User: A methionine on a target helix, within reach of two binder helices, marks this site. The target is a carrier domain-containing protein from Alphaproteobacteria, and the design is a 72-residue minibinder.

Target sequence: MDTYAAATELAYPEISEIFADVFQHAGPLTRGTSPEDVSRWDSLQHIALIRALETTFAVRLSMDEMMEIRSVGDIERVLGRHGV

Starting binder: ENSEKYNAKGYTEDQAMLLMYEVKEEIKKKPQTKPVKELKQRLYDLLNNRDNYTVEELKIEAYEIRDALEAQ

The two are predicted to dock like this:
Amino acid sequence: MDTYAAATELAYPEISEIFADVFQHAGPLTRGTSPEDVSRWDSLQHIALIRALETTFAVRLSMDEMMEIRSVGDIERVLGRHGV
Amino acid sequence: ENSEKYNAKGYTEDQAMLLMYEVKEEIKKKPQTKPVKELKQRLYDLLNNRDNYTVEELKIEAYEIRDALEAQ
């Protein structure tokens, strides 16, 4: 089944592990993966995601960045700005 | 195991961040009047400078912002 050609490689492979840990989501990720695709991505798990990103990549995310993150692509963009 | 260490630091930091995130979501629902924008800036400053505060100070300040927002 051809589900996502863009799902094959993320700039940060650690994101897949974080999604598995935080959301119990084992499906393939694309840059478009969002709360619509990830059922456990509620407010609480959003905080857990932010904390996992901060810990994994040794960064501190701002409120604007926390608000900006609504997809895997957003995560990649934010991490890129931090130089990781 | 050392559950007190585990609960006292990591869990309470997550609670403070969740509170700030929830207050931010409430701000999005309000008309962006001057007092609401001032509360938004206060919340952003709090989170962006969170390393300067204890977890308890963060929670207290976030609750104050939430209470002020609810009056709007």
């Amino acid at each position: 089944m051809d589900t996502y050609a863009a799902a094959t490689e993320l700039a940060y492979p650690e994101i897949s592990e974080i999604f598995a840990d935080v959301f119990q989501h084992a499906g393939p990720l694309t840059r478009g993966t969002s709360p619509e695709d990830v059922s456990r991505w509620d407010s609480l798990q959003h905080i857990a995601l932010i904390r996992a990103l901060e810990t994994t990549f040794a960064v501190r995310l701002s409120m604007d960045e926390m608000m900006e993150i609504r997809s895997v692509g957003d995560i990649e963009r934010v991490l890129g700005r931090h130089g990781v | 195991e050392n559950s007190e260490k585990y609960n006292a630091k990591g869990y309470t930091e997550d609670q403070a961040m969740l509170l700030m995130y929830e207050v931010k979501e409430e701000i999005k629902k309000k008309p962006q009047t001057k007092p609401v924008k001032e509360l938004k800036q206060r919340l952003y400053d709090l989170l962006n400078n969170r390393d300067n505060y204890t977890v308890e100070e963060l929670k207290i300040e976030a609750y104050e912002i939430r209470d002020a927002l609810e009056a709007q």

How are the variants judged?

Expert: Each is compared with the incumbent, the best design so far, on which it is built. All structures and binding effects here are computed, not measured.

User: Binder Met20 only grazes target Met63. What is your best estimate: does Met20Trp strengthen, weaken or preserve binding?

Expert: Weakens, by this estimate, so the start remains the incumbent. The variant has no reliable modelled pose, which leaves crowding by the bulky indole as only a guess.

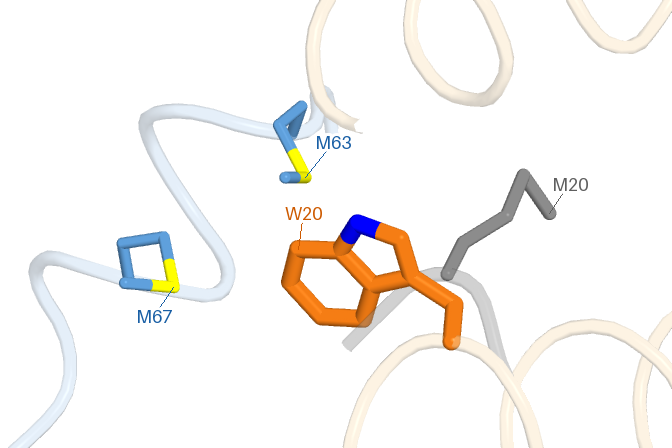
Met20Trp near target Met63 and Met67, with the old side chain gray, the new one orange and target residues blue. Throughout, dashed lines are the polar contacts of just the one model drawn; a bond that most other predictions lack is treated as absent in the text.

User: Say what Met20Gln, at the same spot beside target Met63, does to the interaction.

Expert: It loosens the predicted interaction, again without a trustworthy pose. Since a bulky ring and a polar amide both lose, methionine's flexible, nonpolar chain may suit this position. It stays.

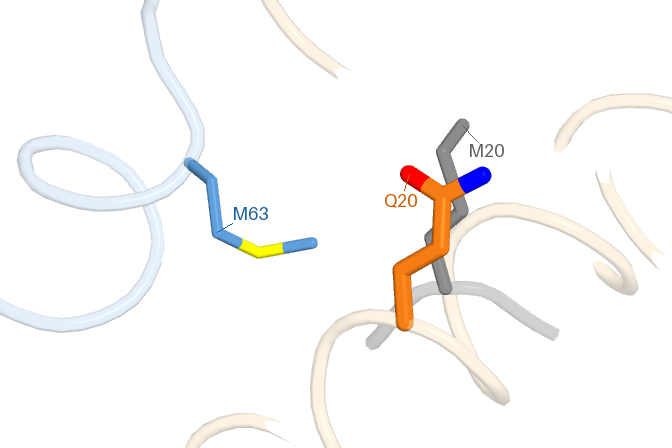
Met20Gln beside target Met63.

User: Binder Tyr44, on helix 3, rests against target Met63 and Asp64 and hydrogen-bonds to the latter. Can you tell me whether Tyr44Lys improves or worsens binding?

Expert: Improves it, in the prediction, and this variant becomes the incumbent. Lysine forms a salt bridge with target Asp64, whose carboxylate probably prefers a positive partner to a neutral hydroxyl.

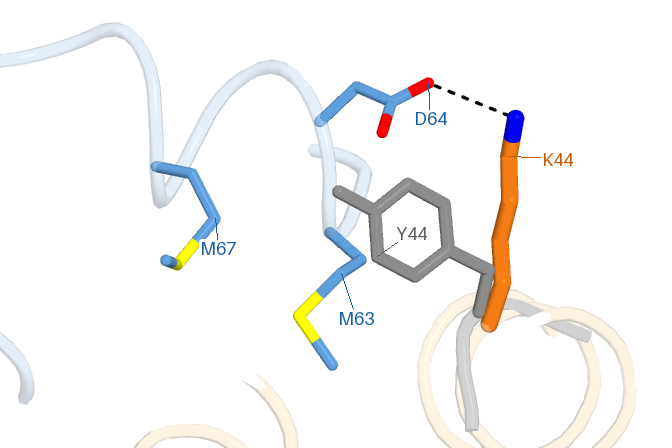
Tyr44Lys with target Met63, Asp64 and Met67.

User: Binder Tyr21, on helix 2, lies across target Ser43, His46, Ile47, Met66 and Met67. Would Tyr21His bind better or worse than the incumbent?

Expert: Worse, as modelled, so tyrosine stays. Histidine keeps target Ile47, Met66 and Met67 but loses Ser43 and His46. A smaller, more polar ring probably covers this largely hydrophobic patch less well.

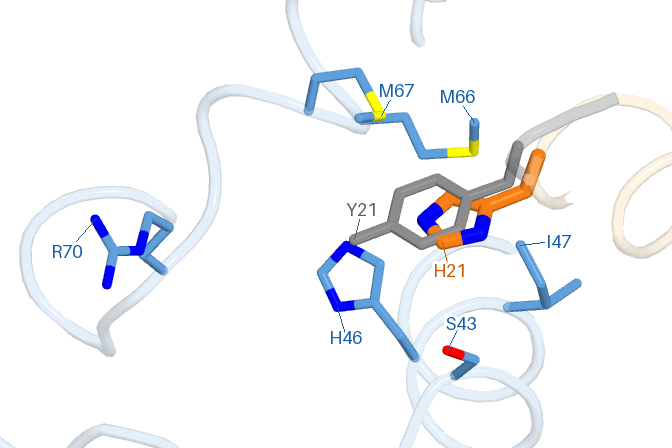
Tyr21His with target Ser43, His46, Ile47, Met66, Met67 and Arg70.

User: Binder Lys5, on helix 1, has no lasting contact with the target. Is binding enhanced by Lys5Arg?

Expert: No, predicted binding is essentially unaltered. Arginine keeps the charge and likewise finds no partner on the target, and the incumbent stands.

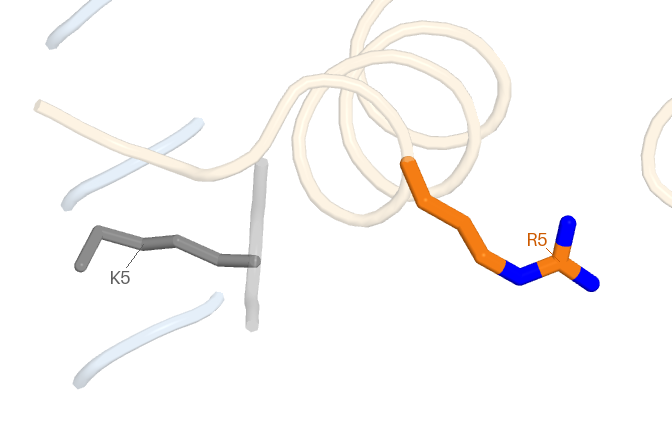
Lys5Arg, with the old binder overlaid on the new pose and no target residue near enough to draw.

User: Binder Asn2, also on helix 1, is similarly unengaged. Do you estimate that Asn2His strengthens, weakens or preserves binding?

Expert: Preserves it, by this estimate. Histidine stays out of the interface too, which likely explains the tie. It is not carried forward.

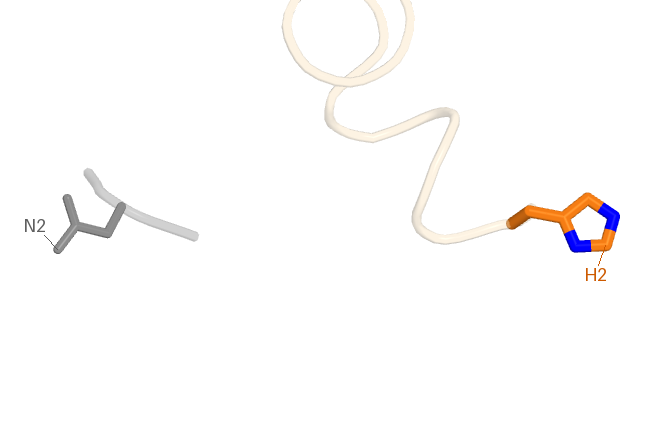
Asn2His, with the old binder overlaid on the new pose and no target residue in range.

User: Binder Lys24, on helix 2, leans on target Met63 and Met67. Say what Lys24Met does to the interaction.

Expert: It tightens the predicted interaction greatly, giving a new incumbent. Methionine touches the same target residues, and probably suits their nonpolar side chains because it brings no charge. Elsewhere, binder Lys44 now contacts target Met63, and binder Glu13 gains a salt bridge to target Arg60.

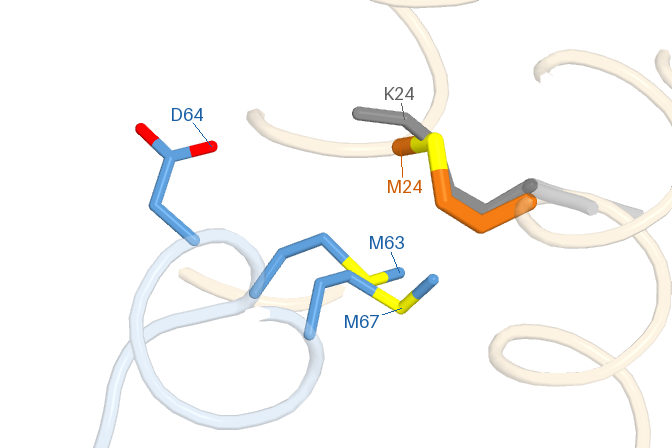
Lys24Met with target Met63, Asp64 and Met67.

User: Binder Met20 skims target Met63, while binder Lys44 touches that methionine and pairs with target Asp64. Binder Arg50, on helix 3, forms a salt bridge with target Glu54, hydrogen-bonds to the backbone of target Leu61 and sits near the like charge of target Arg60. Does Met20Phe + Lys44Ile + Arg50Ile improve or worsen binding?

Expert: Worsens it severely, by prediction, and all three are dropped. No dependable pose emerges. Removing the charges behind those salt bridges is a plausible cause, but this variant cannot separate the mutations' effects.

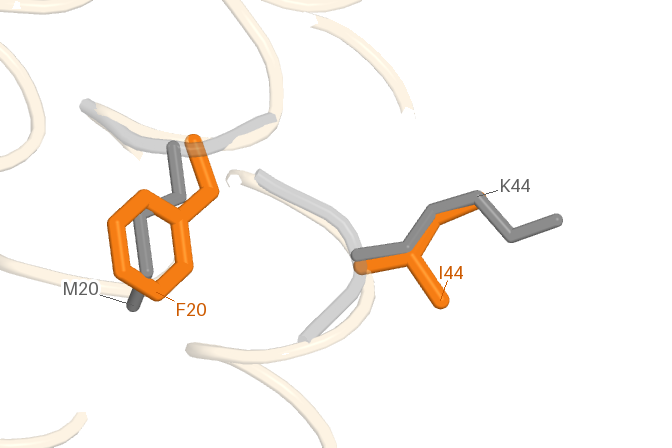
Lys44Ile and Met20Phe, with the old binder overlaid on the new pose and no target residue near enough to draw.

User: Would Arg50Gln alone, replacing that partner of target Glu54 and Leu61, bind better or worse than the incumbent?

Expert: Far worse, as computed, so arginine stays. Glutamine hydrogen-bonds to target Arg51 and touches target Arg60, but the salt bridge and backbone bond disappear, and binder Leu47 slips off target Ser62 and Met66. New contacts from binder Met17 to target Ile50 and binder Glu25 to target Arg70 do not compensate. Arginine's reach and charge seem to anchor helix 3.

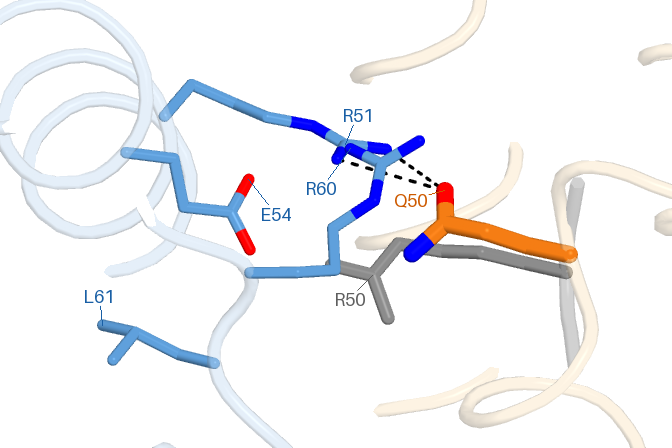
Arg50Gln with target Arg51, Glu54, Arg60 and Leu61.

User: Binder Leu18, on helix 2, nestles against target Ser43, Leu44 and Ile47. Is binding enhanced by Leu18Ile?

Expert: No, predicted binding is diminished, and leucine is kept. Isoleucine retains target Leu44 and Ile47 but loses Ser43, while binder Asp14 parts from target Ile47. Branching closer to the backbone probably fits this surface less well.

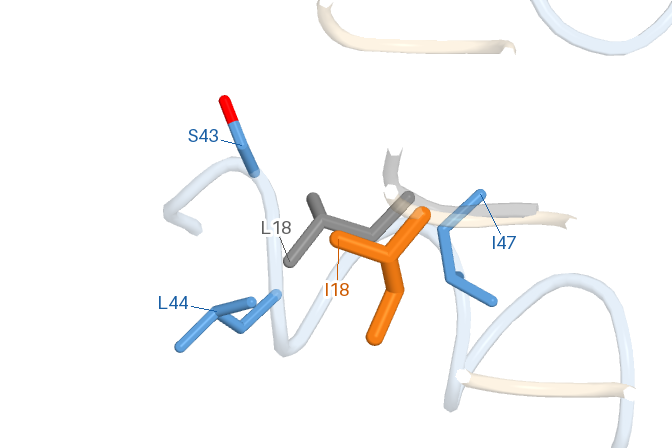
Leu18Ile with target Ser43, Leu44 and Ile47.

User: Binder Leu47, on helix 3, meets target Ser62, Met63 and Met66. By your best estimate, does Leu47Phe strengthen, weaken or preserve binding?

Expert: Strengthens, by this estimate, and the mutation joins the incumbent. Phenylalanine has the same neighbours, so its broader ring may fill the space more fully. Aromatic rings also tend to pair well with methionine sulfur.

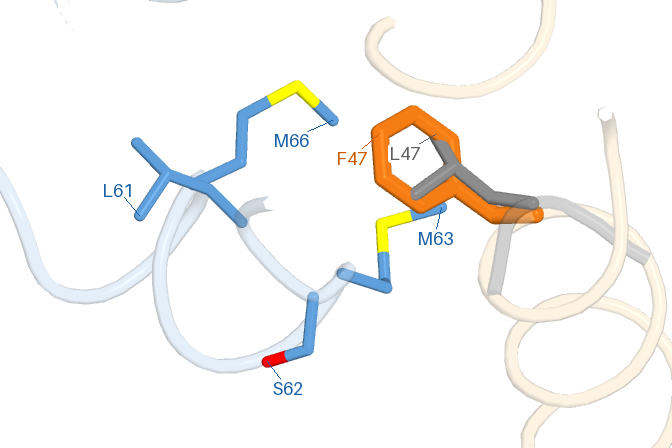
Leu47Phe with target Leu61, Ser62, Met63 and Met66.

User: Binder Gly10, in a loop, just brushes target Arg51. Say what Gly10Glu does to the interaction.

Expert: Nothing notable; the modelled interaction holds and the incumbent is unchanged. Glutamate makes no persistent target contact, despite carrying the opposite charge to that arginine.

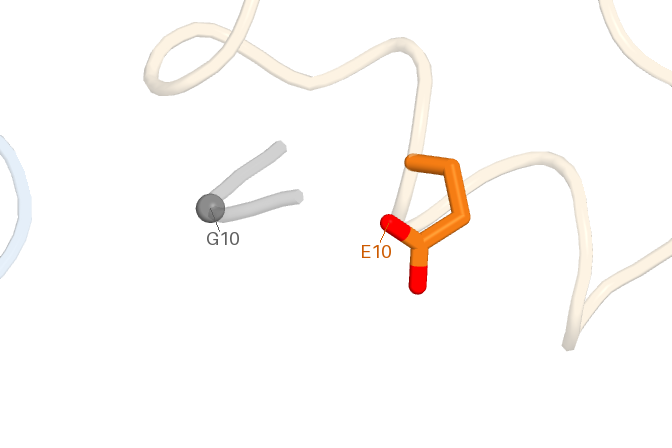
Gly10Glu, with the old binder overlaid on the new pose and no target residue in range.

User: Binder Glu22, on helix 2, scarcely reaches target Ser43. Can you tell me whether Glu22Gln improves or worsens binding?

Expert: Neither; it looks neutral in the prediction, so glutamate remains. Glutamine has no stable target contact, and the charge here seems to matter little.

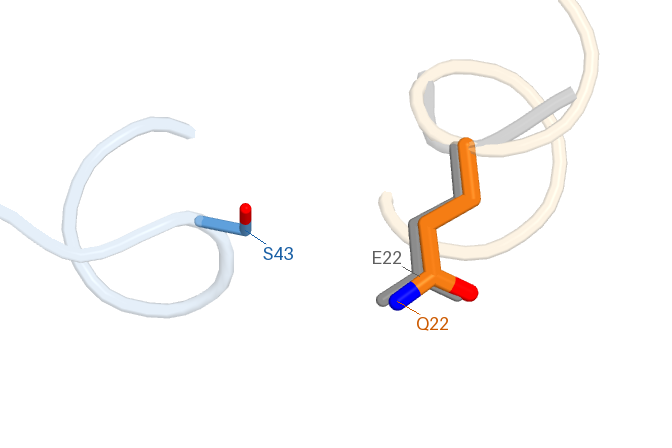
Glu22Gln near target Ser43.

User: Binder Asn48, on helix 3, touches target Ser62 and hydrogen-bonds to the backbone of target Met63. Would Asn48Leu bind better or worse than the incumbent?

Expert: Worse, as predicted, so asparagine stays. Leucine makes only glancing contact with target Arg60 and Ser62. Its side chain cannot form the hydrogen bond, which is the likely cost.

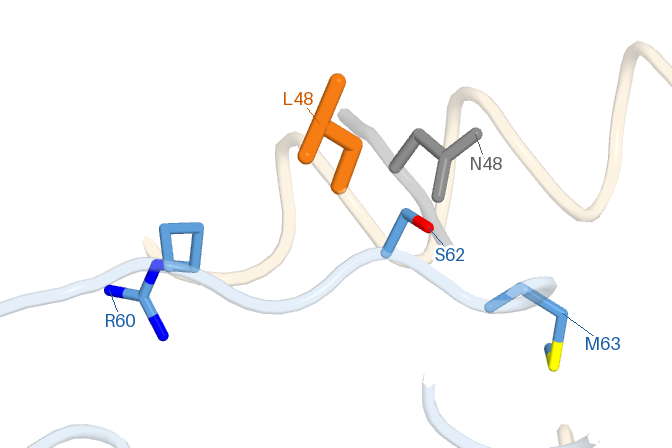
Asn48Leu with target Arg60, Ser62 and Met63.

User: Binder Tyr21 still spans target Ser43, His46, Ile47, Met66 and Met67. Is binding enhanced by Tyr21Phe?

Expert: No, computed binding is essentially unaltered, and tyrosine is retained. Phenylalanine covers the same residues, suggesting that the hydroxyl is dispensable.

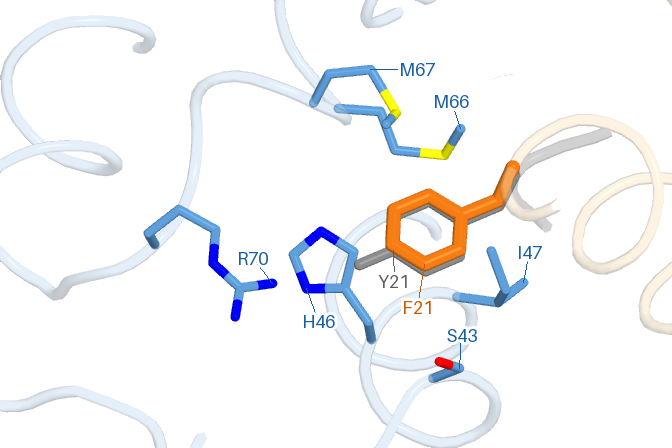
Tyr21Phe with target Ser43, His46, Ile47, Met66, Met67 and Arg70.

User: Binder Asp51, on helix 3, forms a salt bridge with target Arg60. Do you expect Asp51Glu to strengthen, weaken or preserve binding?

Expert: Preserve it, by this estimate, so aspartate stays. Glutamate keeps the bridge, which apparently tolerates either length. Binder Lys28 also comes near the like charge of target Arg70, with no evident net penalty.

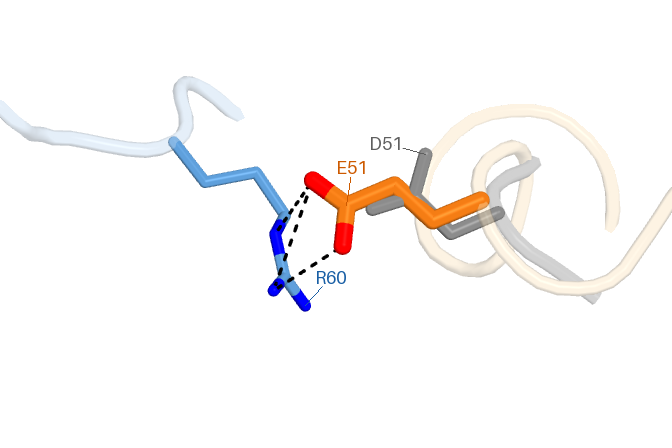
Asp51Glu beside target Arg60.

User: Return to binder Tyr21 and its patch of target Ser43, His46, Ile47, Met66 and Met67. Say what Tyr21Met does to the interaction.

Expert: Nothing notable; the predicted interaction holds, as does the incumbent. Methionine keeps all but target His46, and binder Leu18 loses touch with target Leu44. With phenylalanine and methionine tolerated and histidine disfavored, hydrophobic bulk seems to count for more than a ring.

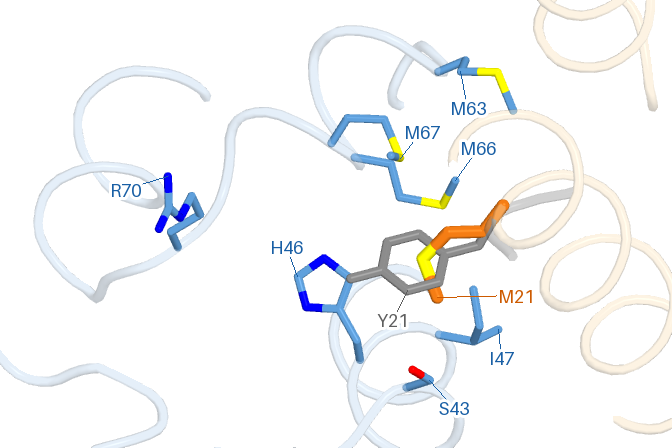
Tyr21Met with target Ser43, His46, Ile47, Met63, Met66, Met67 and Arg70.

User: On helix 2, binder Asp14 contacts target Ile47 and forms a salt bridge with target Arg51, while binder Glu25 touches target Met67. Binder Lys59, on helix 4, has no regular target partner. Does Asp14Thr + Glu25Lys + Lys59Val improve or worsen binding?

Expert: Improves it, as modelled, and all three enter the incumbent. Binder Thr14 rests on target Ile47 and hydrogen-bonds to target Arg51. Binder Lys25 and Glu22 both gain hydrogen bonds to target Ser43, while binder Val59 remains unengaged. The new bonds may help, but no single mutation can be credited.

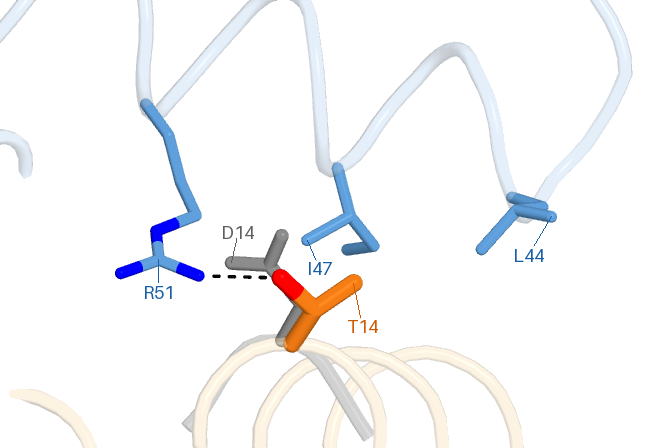
Asp14Thr with target Leu44, Ile47 and Arg51.

User: With binder Thr14 touching target Ile47 and bonded to target Arg51, would Thr14Val bind better or worse than the incumbent?

Expert: Neither; about the same by prediction, so threonine stays. The similarly shaped valine lies against target Arg51, giving up both the hydrogen bond and target Ile47. That bond therefore appears inessential.

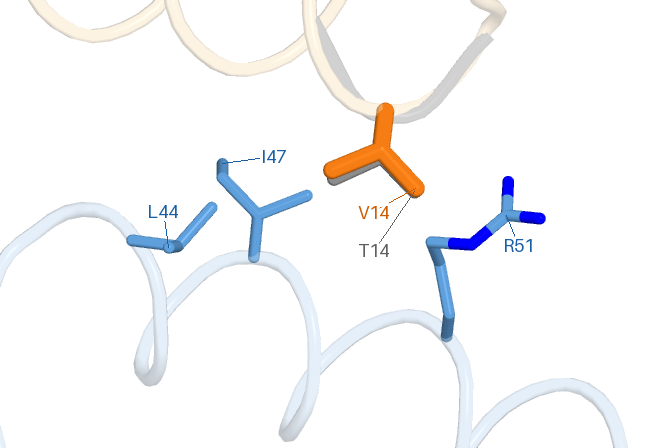
Thr14Val with target Leu44, Ile47 and Arg51.

User: Which design ranks highest overall?

Expert: The one carrying Asp14Thr + Lys24Met + Glu25Lys + Tyr44Lys + Leu47Phe + Lys59Val. It is predicted to bind far better than the start, and its interface is modelled with confidence.

Final binder: ENSEKYNAKGYTETQAMLLMYEVMKEIKKKPQTKPVKELKQRLKDLFNNRDNYTVEELVIEAYEIRDALEAQ

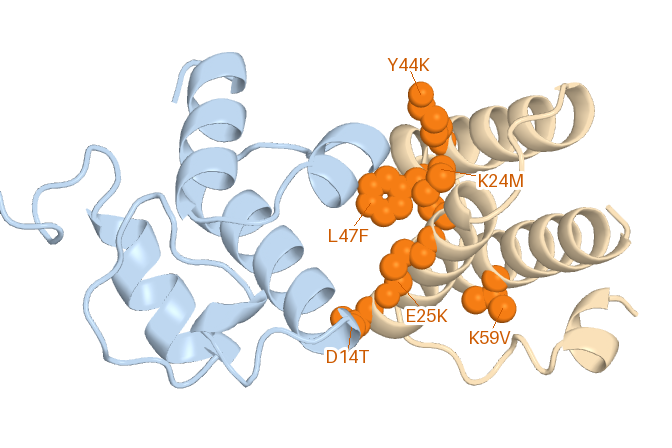
The whole final complex, with the target pale blue, the binder pale orange and side chains that differ from the start as orange spheres.

User: What does this target want from a binder?

Expert: The predictions favor hydrophobic cover over target Met63, Met66 and Met67, with methionine at binder position 24, phenylalanine at 47, and tyrosine, phenylalanine or methionine at 21. Binder Leu18 extends that cover to target Leu44 and Ile47. Binder Met17 and Leu43 also line the interface, though no variant tests them.

Around this core they favor matched polar partners: binder Arg50 for target Glu54 and the Leu61 backbone, binder Lys44 for target Asp64, binder Asn48 for the target Met63 backbone, and either acid at binder position 51 for target Arg60. Binder Thr14, Lys25 and Val59 are supported only as a group, and valine serves about as well at 14.

They disfavor glutamine at binder position 50 strongly, along with lysine at 24. Also best avoided are leucine at 48, histidine at 21, isoleucine at 18, and tryptophan or glutamine at 20. The mutations at binder positions 2, 5, 10 and 22, outside the interface or on its rim, leave expected binding about the same.